The target was the crossover junction endodeoxyribonuclease RuvC.

Target sequence: MRLLGLDPGLRITGWGVIEVTGNRIGHVADGVVRSDDRLSLAARLAQLHGGIVAVLKAYEPVEAAVEETFVNRNPASTLKLGQARGAVMLAPALAGLVVAEYQPSVVKKAVVGTGGAAKDQVGMMIRTLLPGATLETADAADALAIAICHAHYRAGALSLALARAGGGR

Starting nanobody, numbered sequentially along its chain: QVQLQESGGGLVQAGGSLRLSCAVSGITDPFDIMYWYRQAPGKQRELVAIILLGGLTSYADSAKGRFTISRDNTKNTVYLQMDNLKPEDTAVYYCNAKRDDVNYWGQGTQVTVSS

Predicted complex (target, then binder):
């Protein structure tokens, strides 16, 4: 099965697709979707959404995951990040995928283990875990880390999402 | 004191199988990530397989389809099942773990595959 990880950002959104066979993980693809900062916010959100729609069509993942946003940053930046995150999450949701969310610390632990690790340790570990990954940007590495995190926790996350969908009806 | 001890190596004919074990002692919590490396004579040490605490695994291309890493957290032990062995698999095999910027290595176990 294929899992999609998403690292939303208004200017650059990272994405990564992994294959899971039993307990084995492998690389499928990774990249970024960019928006043009000369355009209106609405046009930029459309660029991000459309880019993720293209990834879904190309690689056909069955579940998606995103990283949760830190709220205690600059309020204006946090708002725009939330808007970008919404546009990015909407694509897999409209395609009928479960979209799981993970805290940054949970994502980092799943990939690099416990202890303090520098940002570049995530990219190094991703290259080790997924040898086919090119990782031309940190955003793509972060997105792959989110996908691996989801591979680790997905059974619990899927059960919660199905319960929420069923309980609402 | 944290110690990693490999066992299960030996001499085997091509096409045969071996199961390596790595026993971890001196630690209360299991390592989140455990590794198998190997080093052939005159070559650099290379990664063979990885296992995460939750059981996810990743393999080097040379090991895919032939080697299986597993762990038993109740015994604090990691295994490498090696099937369809080839002479090119001849090496010293090391288990490895990392915690708090400290890198832990076992002493290694020799695997020799005869043609």
């Amino acid at each position: 099965m294929r899992l999609l990880g998403l690292d939303p950002g208004l200017r650059i959104t990272g994405w990564g697709v992994i294959e899971v066979t039993g307990n084995r993980i492998g690389h499928v693809a990774d990249g970024v979707v960019r928006s043009d900062d000369r355009l209106s916010l609405a046009a930029r959100l459309a660029q991000l959404h459309g880019g993720i729609v293209a990834v879904l069509k190309a690689y056909e993942p069955v579940e998606a995951a995103v990283e949760e946003t830190f709220v205690n940053r600059n309020p204006a930046s946090t708002l725009k990040l939330g808007q970008a995150r919404g546009a990015v999450m909407l694509a897999p949701a409209l395609a009928g995928l479960v979209v799981a969310e993970y805290q940054p610390s949970v994502v980092k632990k799943a990939v690099v283990g416990t202890g303090g690790a520098a940002k570049d340790q995530v990219g190094m570990m991703i290259r080790t875990l997924l040898p086919g990954a090119t990782l031309e940007t940190a955003d793509a590495a972060d997105a792959l880390a989110i996908a691996i995190c989801h591979a680790h926790y997905r059974a619990g996350a899927l059960s919660l999402a199905l319960a929420r969908a069923g309980g609402g009806r | 004191q944290v110690q990693l001890q490999e066992s299960g190596g030996g001499l085997v004919q091509a096409g045969g199988s071996l199961r390596l074990s790595c026993a971890v002692s001196g630690i209360t919590d299991p390592f989140d990530i455990m590794y198998w490396y190997r080093q052939a004579p005159g070559k650099q040490r290379e990664l063979v397989a990885i296992i995460l605490l939750g059981g996810l695994t990743s393999y080097a291309d040379s090991a895919k389809g032939r080697f299986t890493i597993s762990r038993d957290n109740t015994k604090n032990t990691v295994y490498l099942q090696m099937d369809n062995l080839k002479p090119e698999d001849t090496a010293v095999y090391y288990c490895n773990a990392k915690r708090d910027d400290v890198n832990y290595w076992g002493q290694g176990t020799q695997v020799t595959v005869s043609s």

All structures and binding effects described here were predicted by computation, not measured at the bench.

## Candidate 1: positions 54, 57 and 59

With threonine in place of Gly54, tryptophan in place of Thr57 and glycine in place of Tyr59, the binder's predicted outlook was positive. Thr54 packed against target His152, which glycine had only grazed. Trp57 kept the backbone hydrogen bonds to target Asn23 and Ile25 and lay against Asn23 and Arg24, the latter previously covered by Tyr59. The new packing may have outweighed the loss of other hydrogen bonds to Asn23. This became the baseline.

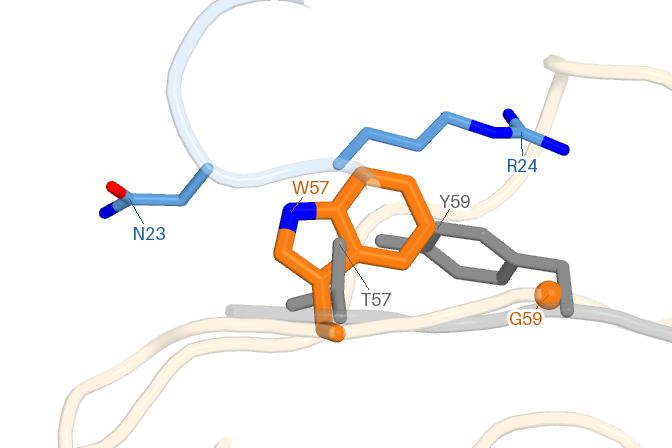
Tryptophan in place of Thr57 and glycine in place of Tyr59, with old side chains gray, new ones orange, and target Asn23 and Arg24 blue. These views use one predicted model apiece and draw its polar contacts as dashes; the text counts only contacts that most of the models share.

## Candidate 2: positions 55 and 100

As long as it carried phenylalanine in place of Gly55 and glutamate in place of Asp100, the binder was expected to fall far below the baseline. No reliable bound structure emerged, and the faint original contacts did not explain why.

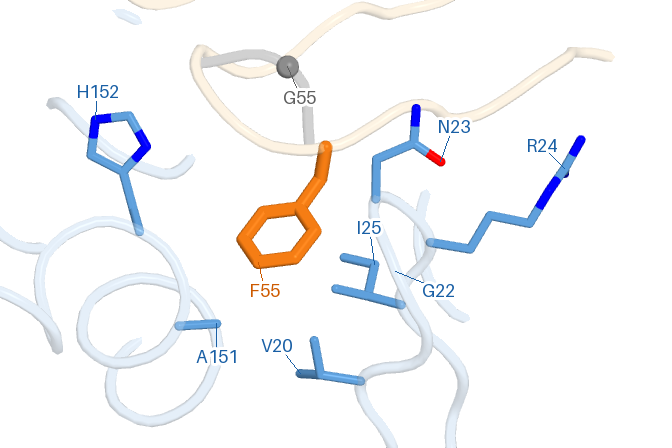
Phenylalanine in place of Gly55, with target Asn23 and His152.

## Candidate 3: positions 57 and 58

For methionine in place of Trp57 and tyrosine in place of Ser58, computed binding was far weaker than the baseline's. The binder could not be placed confidently. Methionine may have covered target Asn23 and Arg24 poorly, or tyrosine may have been too large where serine had hydrogen-bonded to the backbone of target Leu129.

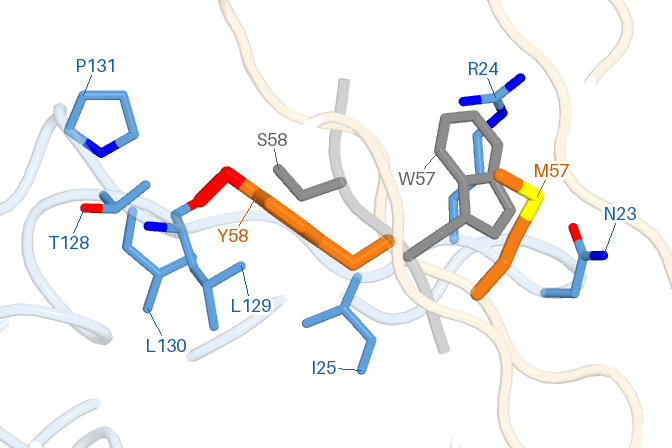
Methionine in place of Trp57 and tyrosine in place of Ser58, with target Arg24 and Leu129.

## Candidate 4: positions 33, 55 and 100

As far as predicted binding went, leucine in place of Ile33, asparagine in place of Gly55 and tryptophan in place of Asp100 were together detrimental. Leu33 met target Val112 and Met125 as isoleucine had, and the other two positions stayed peripheral, so the contacts offered no clear cause.

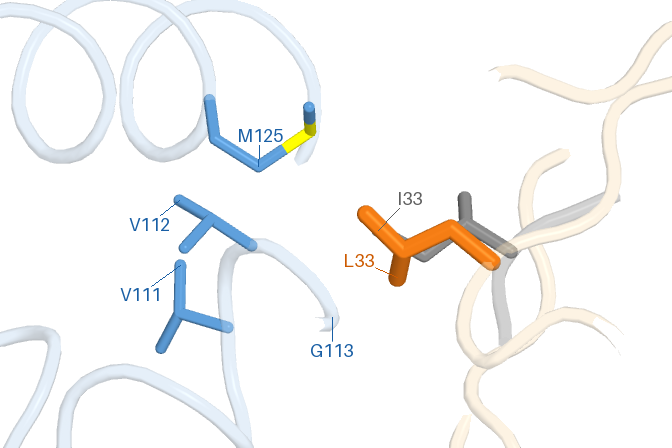
Leucine in place of Ile33, with target Val112 and Met125.

## Candidate 5: positions 50 and 57

The variant with proline in place of Ile50 and glycine in place of Trp57 was predicted to bind far worse. Its placement was uncertain. Ile50 had rested on target Leu129, and Trp57 had paired with the target's backbone. Proline and glycine both tend to destabilize strands, which may have disturbed these contacts.

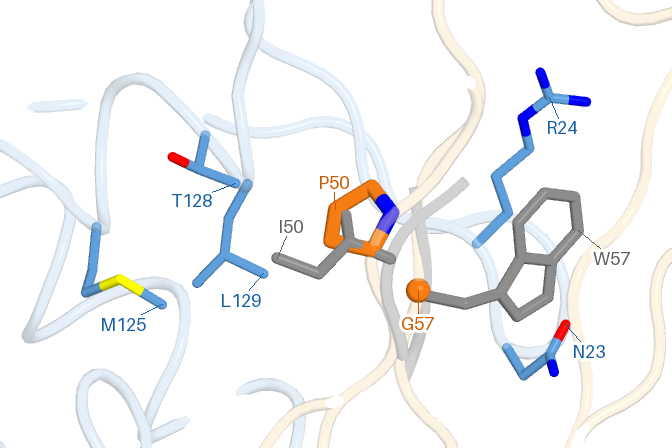
Proline in place of Ile50 and glycine in place of Trp57, with target Asn23, Arg24 and Leu129.

## Candidate 6: positions 33, 57 and 59

With valine in place of Ile33, threonine in place of Trp57 and tyrosine in place of Gly59, the computed outlook was strongly negative. No dependable complex emerged. Losing tryptophan's packing on target Asn23 and Arg24 may have contributed, although the starting design had accommodated both Thr57 and Tyr59.

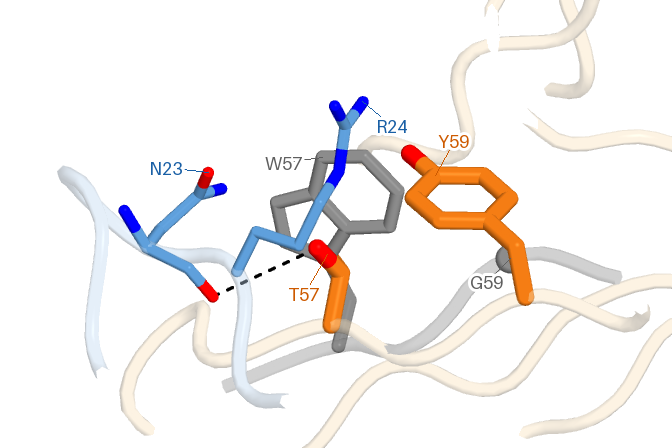
Threonine in place of Trp57 and tyrosine in place of Gly59, with target Asn23 and Arg24.

## Candidate 7: positions 52 and 56

Given arginine in place of Leu52 and phenylalanine in place of Leu56, the binder was expected to underperform the baseline. Phe56 kept leucine's target partners, Asn23, Ile25, Ala151 and His152, but Arg52 traded packing on target Leu129 for a hydrogen bond to the backbone of Ala110. The binder shifted, and its Ser58 bonded to the backbone of target Ile25. These polar gains apparently did not compensate.

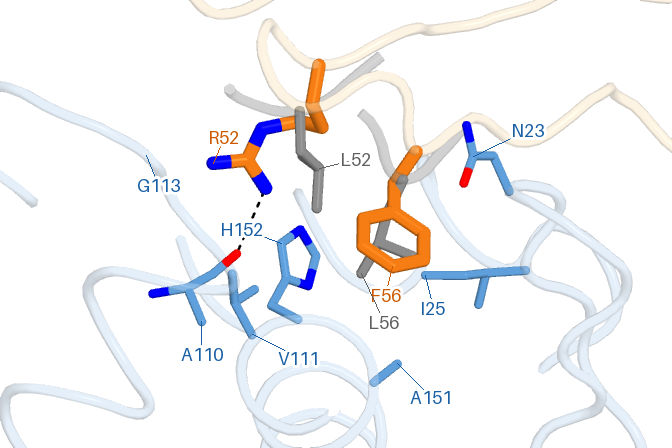
Arginine in place of Leu52 and phenylalanine in place of Leu56, with target Ile25, Ala110 and His152.

## Candidate 8: positions 32 and 55

For tyrosine in place of Asp32 and leucine in place of Gly55, modelled binding was far stronger than the baseline's. Aspartate had touched target Gly113 and hydrogen-bonded to Thr114. Tyrosine instead bonded to the target backbone at Lys109 and Ala110 while packing against Ala110, Val112 and Gly113. Leu55 only brushed target Asn23, making tyrosine the likelier contributor, though it was not tested alone. Both substitutions entered the baseline.

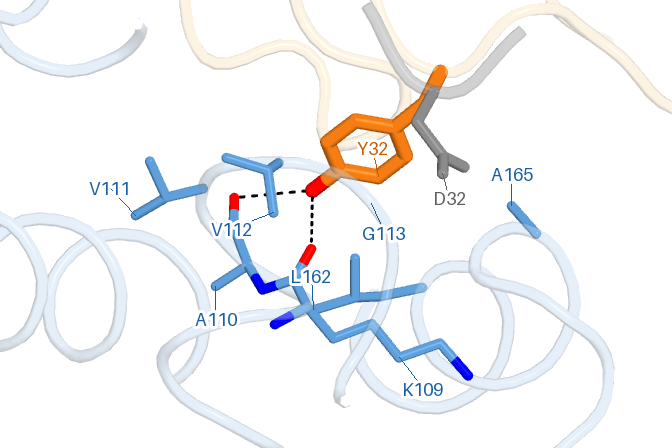
Tyrosine in place of Asp32, with target Lys109, Ala110, Val112 and Gly113.

## Candidate 9: positions 55 and 56

In terms of predicted binding, glutamate in place of Leu55 with lysine in place of Leu56 was highly detrimental. No trustworthy arrangement was found. Leu56 had nestled among target Asn23, Ile25, Ala151 and His152, where burying a charge was probably costly.

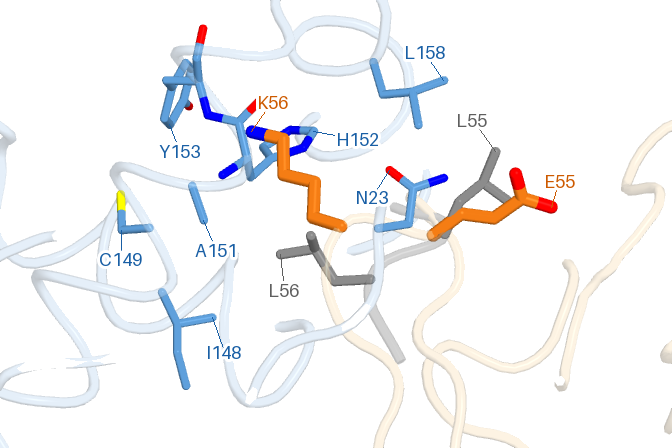
Glutamate in place of Leu55 and lysine in place of Leu56, laid onto the baseline's pose with target Asn23, Ala151 and His152.

## Candidate 10: positions 33 and 54

The variant with tyrosine in place of Ile33 and glutamate in place of Thr54 was computed to bind far worse. Tyr33 kept contact with target Met125, reached Val111 and Leu129, and hydrogen-bonded to the Val111 backbone. Glu54, however, lost threonine's packing on target His152. That loss, or crowding by the ring, may have outweighed the added contacts.

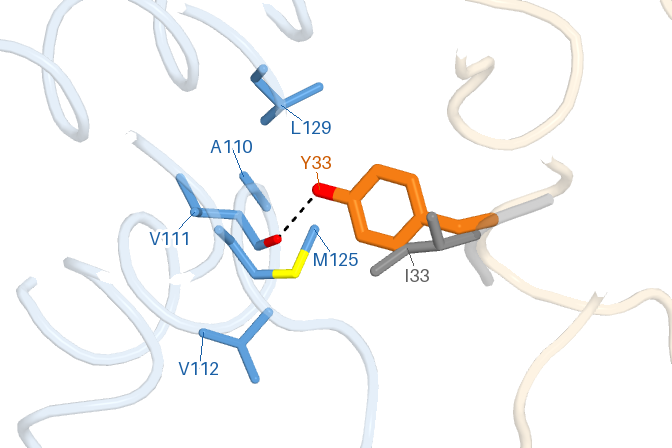
Tyrosine in place of Ile33, with target Val111, Met125 and Leu129.

## Candidate 11: positions 32, 52 and 56

With histidine in place of Tyr32, phenylalanine in place of Leu52 and glycine in place of Leu56, the predicted outlook was very poor. The bound geometry was unresolved. Histidine's shorter reach, extra bulk beside target Leu129 and a gap beside target Ala151 were all plausible causes.

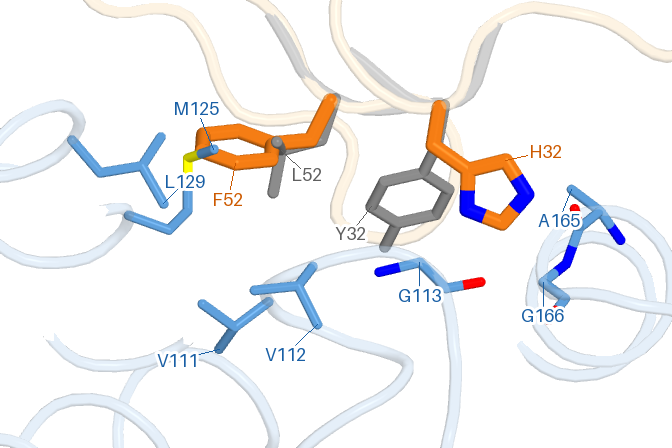
Histidine in place of Tyr32 and phenylalanine in place of Leu52, laid onto the baseline's pose with target Val112 and Leu129.

## Candidate 12: positions 52 and 54

As long as it included arginine in place of Leu52 and serine in place of Thr54, the binder was expected to trail the baseline badly. It had no convincing placement. The old residues had packed on target Leu129 and His152, respectively. This second setback involving Arg52 suggested a preference for a nonpolar residue there.

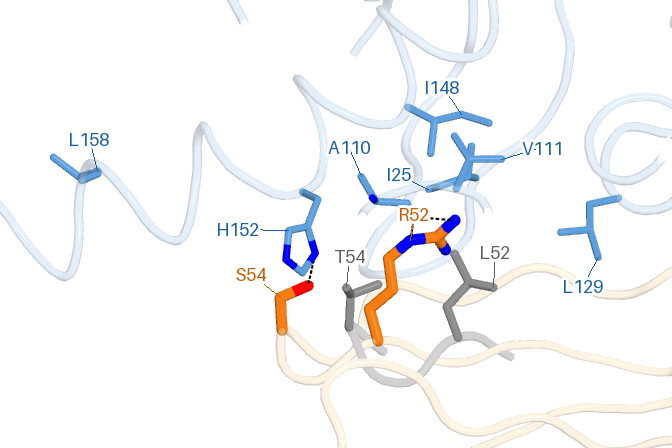
Arginine in place of Leu52 and serine in place of Thr54, with target Leu129 and His152.

## Candidate 13: positions 50 and 56

For leucine in place of Ile50 and asparagine in place of Leu56, predicted binding was far weaker than the baseline's. The complex could not be modelled reliably. Asparagine's polar amide may have suited target Ile25 and Ala151 poorly, though altered branching beside target Leu129 could also have mattered.

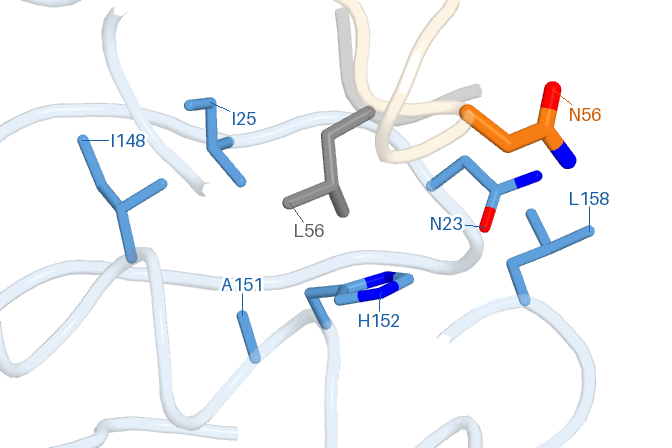
Asparagine in place of Leu56, laid onto the baseline's pose with target Ile25, Ala151 and His152.

## Candidate 14: positions 32, 35 and 58

As far as computed binding went, leucine in place of Tyr32, lysine in place of Tyr35 and methionine in place of Ser58 were together very harmful. No credible pose emerged. Tyr35 had only skimmed the target, but neither the Leu32 nor the Met58 side chain could hydrogen-bond to its backbone, a possible cause.

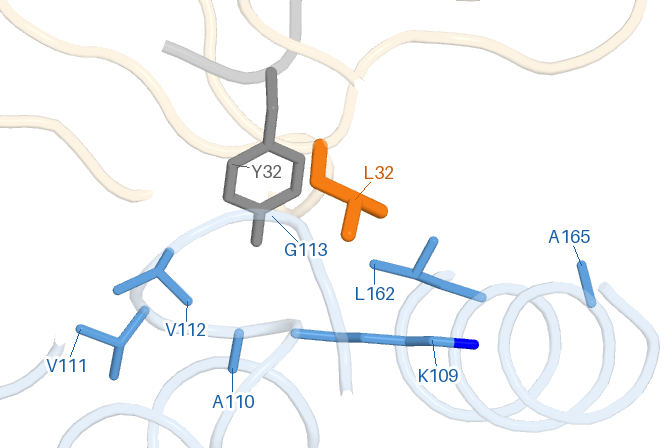
Leucine in place of Tyr32, with target Lys109, Ala110 and Val112.

## Candidate 15: positions 35 and 52

The variant with aspartate in place of Tyr35 and asparagine in place of Leu52 was predicted to bind far worse. Asp35 lost tyrosine's light touch on target Met125 and Thr128, and Asn52 left Leu129, merely grazing Ala110. Uncovering this largely hydrophobic patch probably cost more than the binder's Tyr32 gained by reaching target Val111.

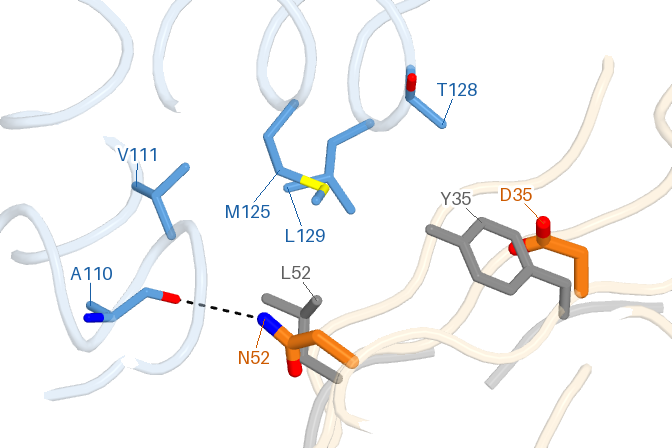
Aspartate in place of Tyr35 and asparagine in place of Leu52, with target Met125, Thr128 and Leu129.

## Candidate 16: positions 57 and 58

With serine in place of Trp57 and arginine in place of Ser58, the modelled outlook was strongly negative. Ser57 retained the backbone pairing but lost the packing on target Asn23 and Arg24. Arg58 exchanged the hydrogen bond to target Leu129 for packing on Leu129 and Pro131, and the backbone of binder Phe67 gained a bond to Arg24. Backbone pairing alone seemed insufficient.

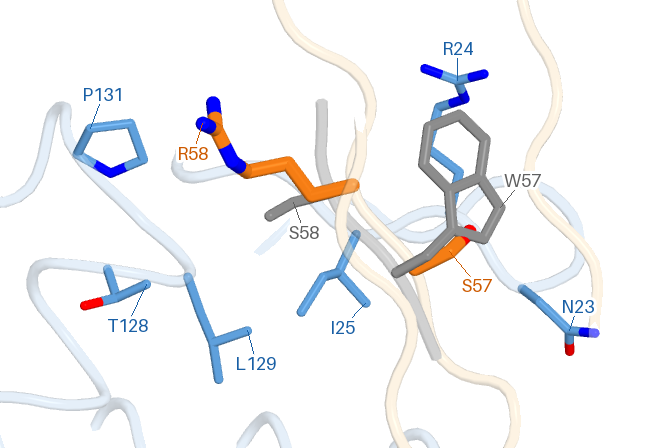
Serine in place of Trp57 and arginine in place of Ser58, with target Arg24, Leu129 and Pro131.

## Candidate 17: positions 33 and 102

Given valine in place of Ile33 and threonine in place of Val102, the binder was expected to outbind the baseline. Val33 rested on target Met125 as isoleucine had, and position 102 made no lasting contact either way, leaving the gain unexplained. Both substitutions were carried forward.

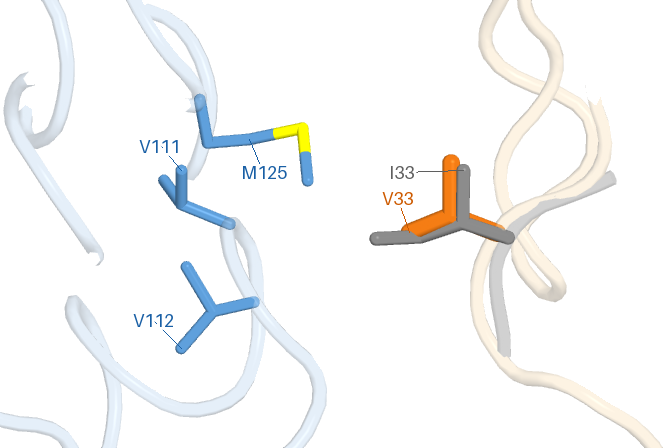
Valine in place of Ile33, with target Val111, Val112 and Met125.

## Candidate 18: positions 32 and 50

For arginine in place of Tyr32 and methionine in place of Ile50, computed binding was far weaker than the baseline's. Met50 preserved packing on target Thr128 and Leu129, and binder Ser58 added packing on Leu129. Arg32 touched and hydrogen-bonded to target Gly113 alone, so losing Lys109, Ala110 and Val112 seemed the likelier cause.

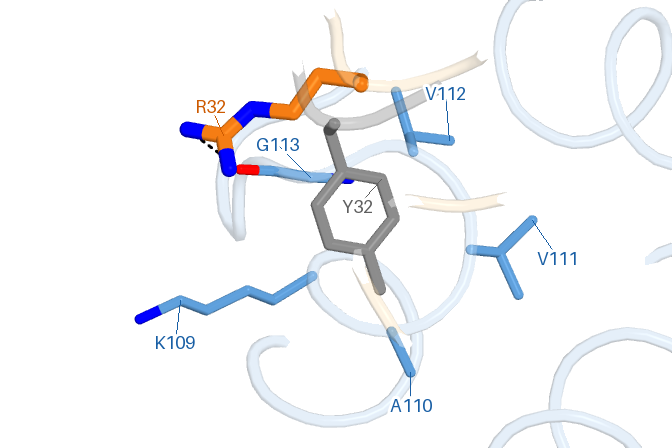
Arginine in place of Tyr32, with target Lys109, Ala110, Val112 and Gly113.

## The resulting design

Candidate 17 was the best overall, with a confidently modelled interface and far better predicted binding than the starting nanobody. Its substituted residues were Tyr32, Val33, Thr54, Leu55, Trp57, Gly59 and Thr102.

Final sequence: QVQLQESGGGLVQAGGSLRLSCAVSGITDPFYVMYWYRQAPGKQRELVAIILLTLLWSGADSAKGRFTISRDNTKNTVYLQMDNLKPEDTAVYYCNAKRDDTNYWGQGTQVTVSS

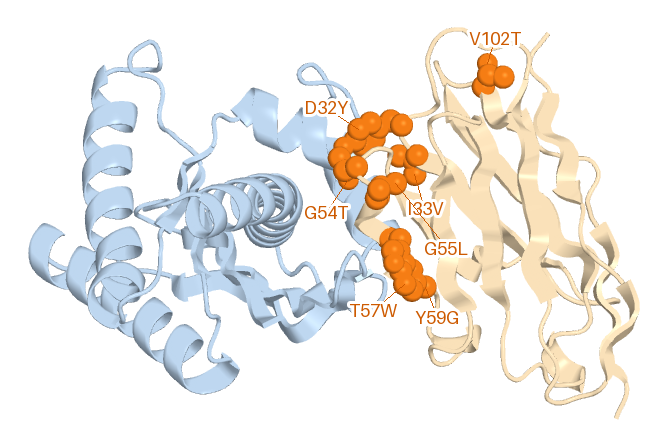
The final complex, with the target pale blue, the binder pale orange and side chains that differ from the start as orange spheres.

## What the predictions favored

Substitutions always came in groups, so preferences at single positions remained inferences. The binder's first two recognition loops, CDR1 and CDR2, carried the interface. In CDR1, the predictions favored tyrosine at 32, combining ring packing with hydrogen bonds to the target backbone at Lys109 and Ala110, and a compact, branched valine or isoleucine at 33 against target Met125.

In CDR2, they favored aliphatic Ile50 and Leu52 over target Leu129, Thr54 against target His152, and hydrophobic Leu56 beside target Ala151. Position 57 was best served by tryptophan, adding a broad ring to the backbone pairing with target Asn23 and Ile25, and 58 by a small serine bonded to the backbone of target Leu129.

The predictions argued against charged or polar residues at 52 and 56, charge at 35 or 54, bulk at 33 or 58, and giving up the aromatic side chains of Tyr32 and Trp57.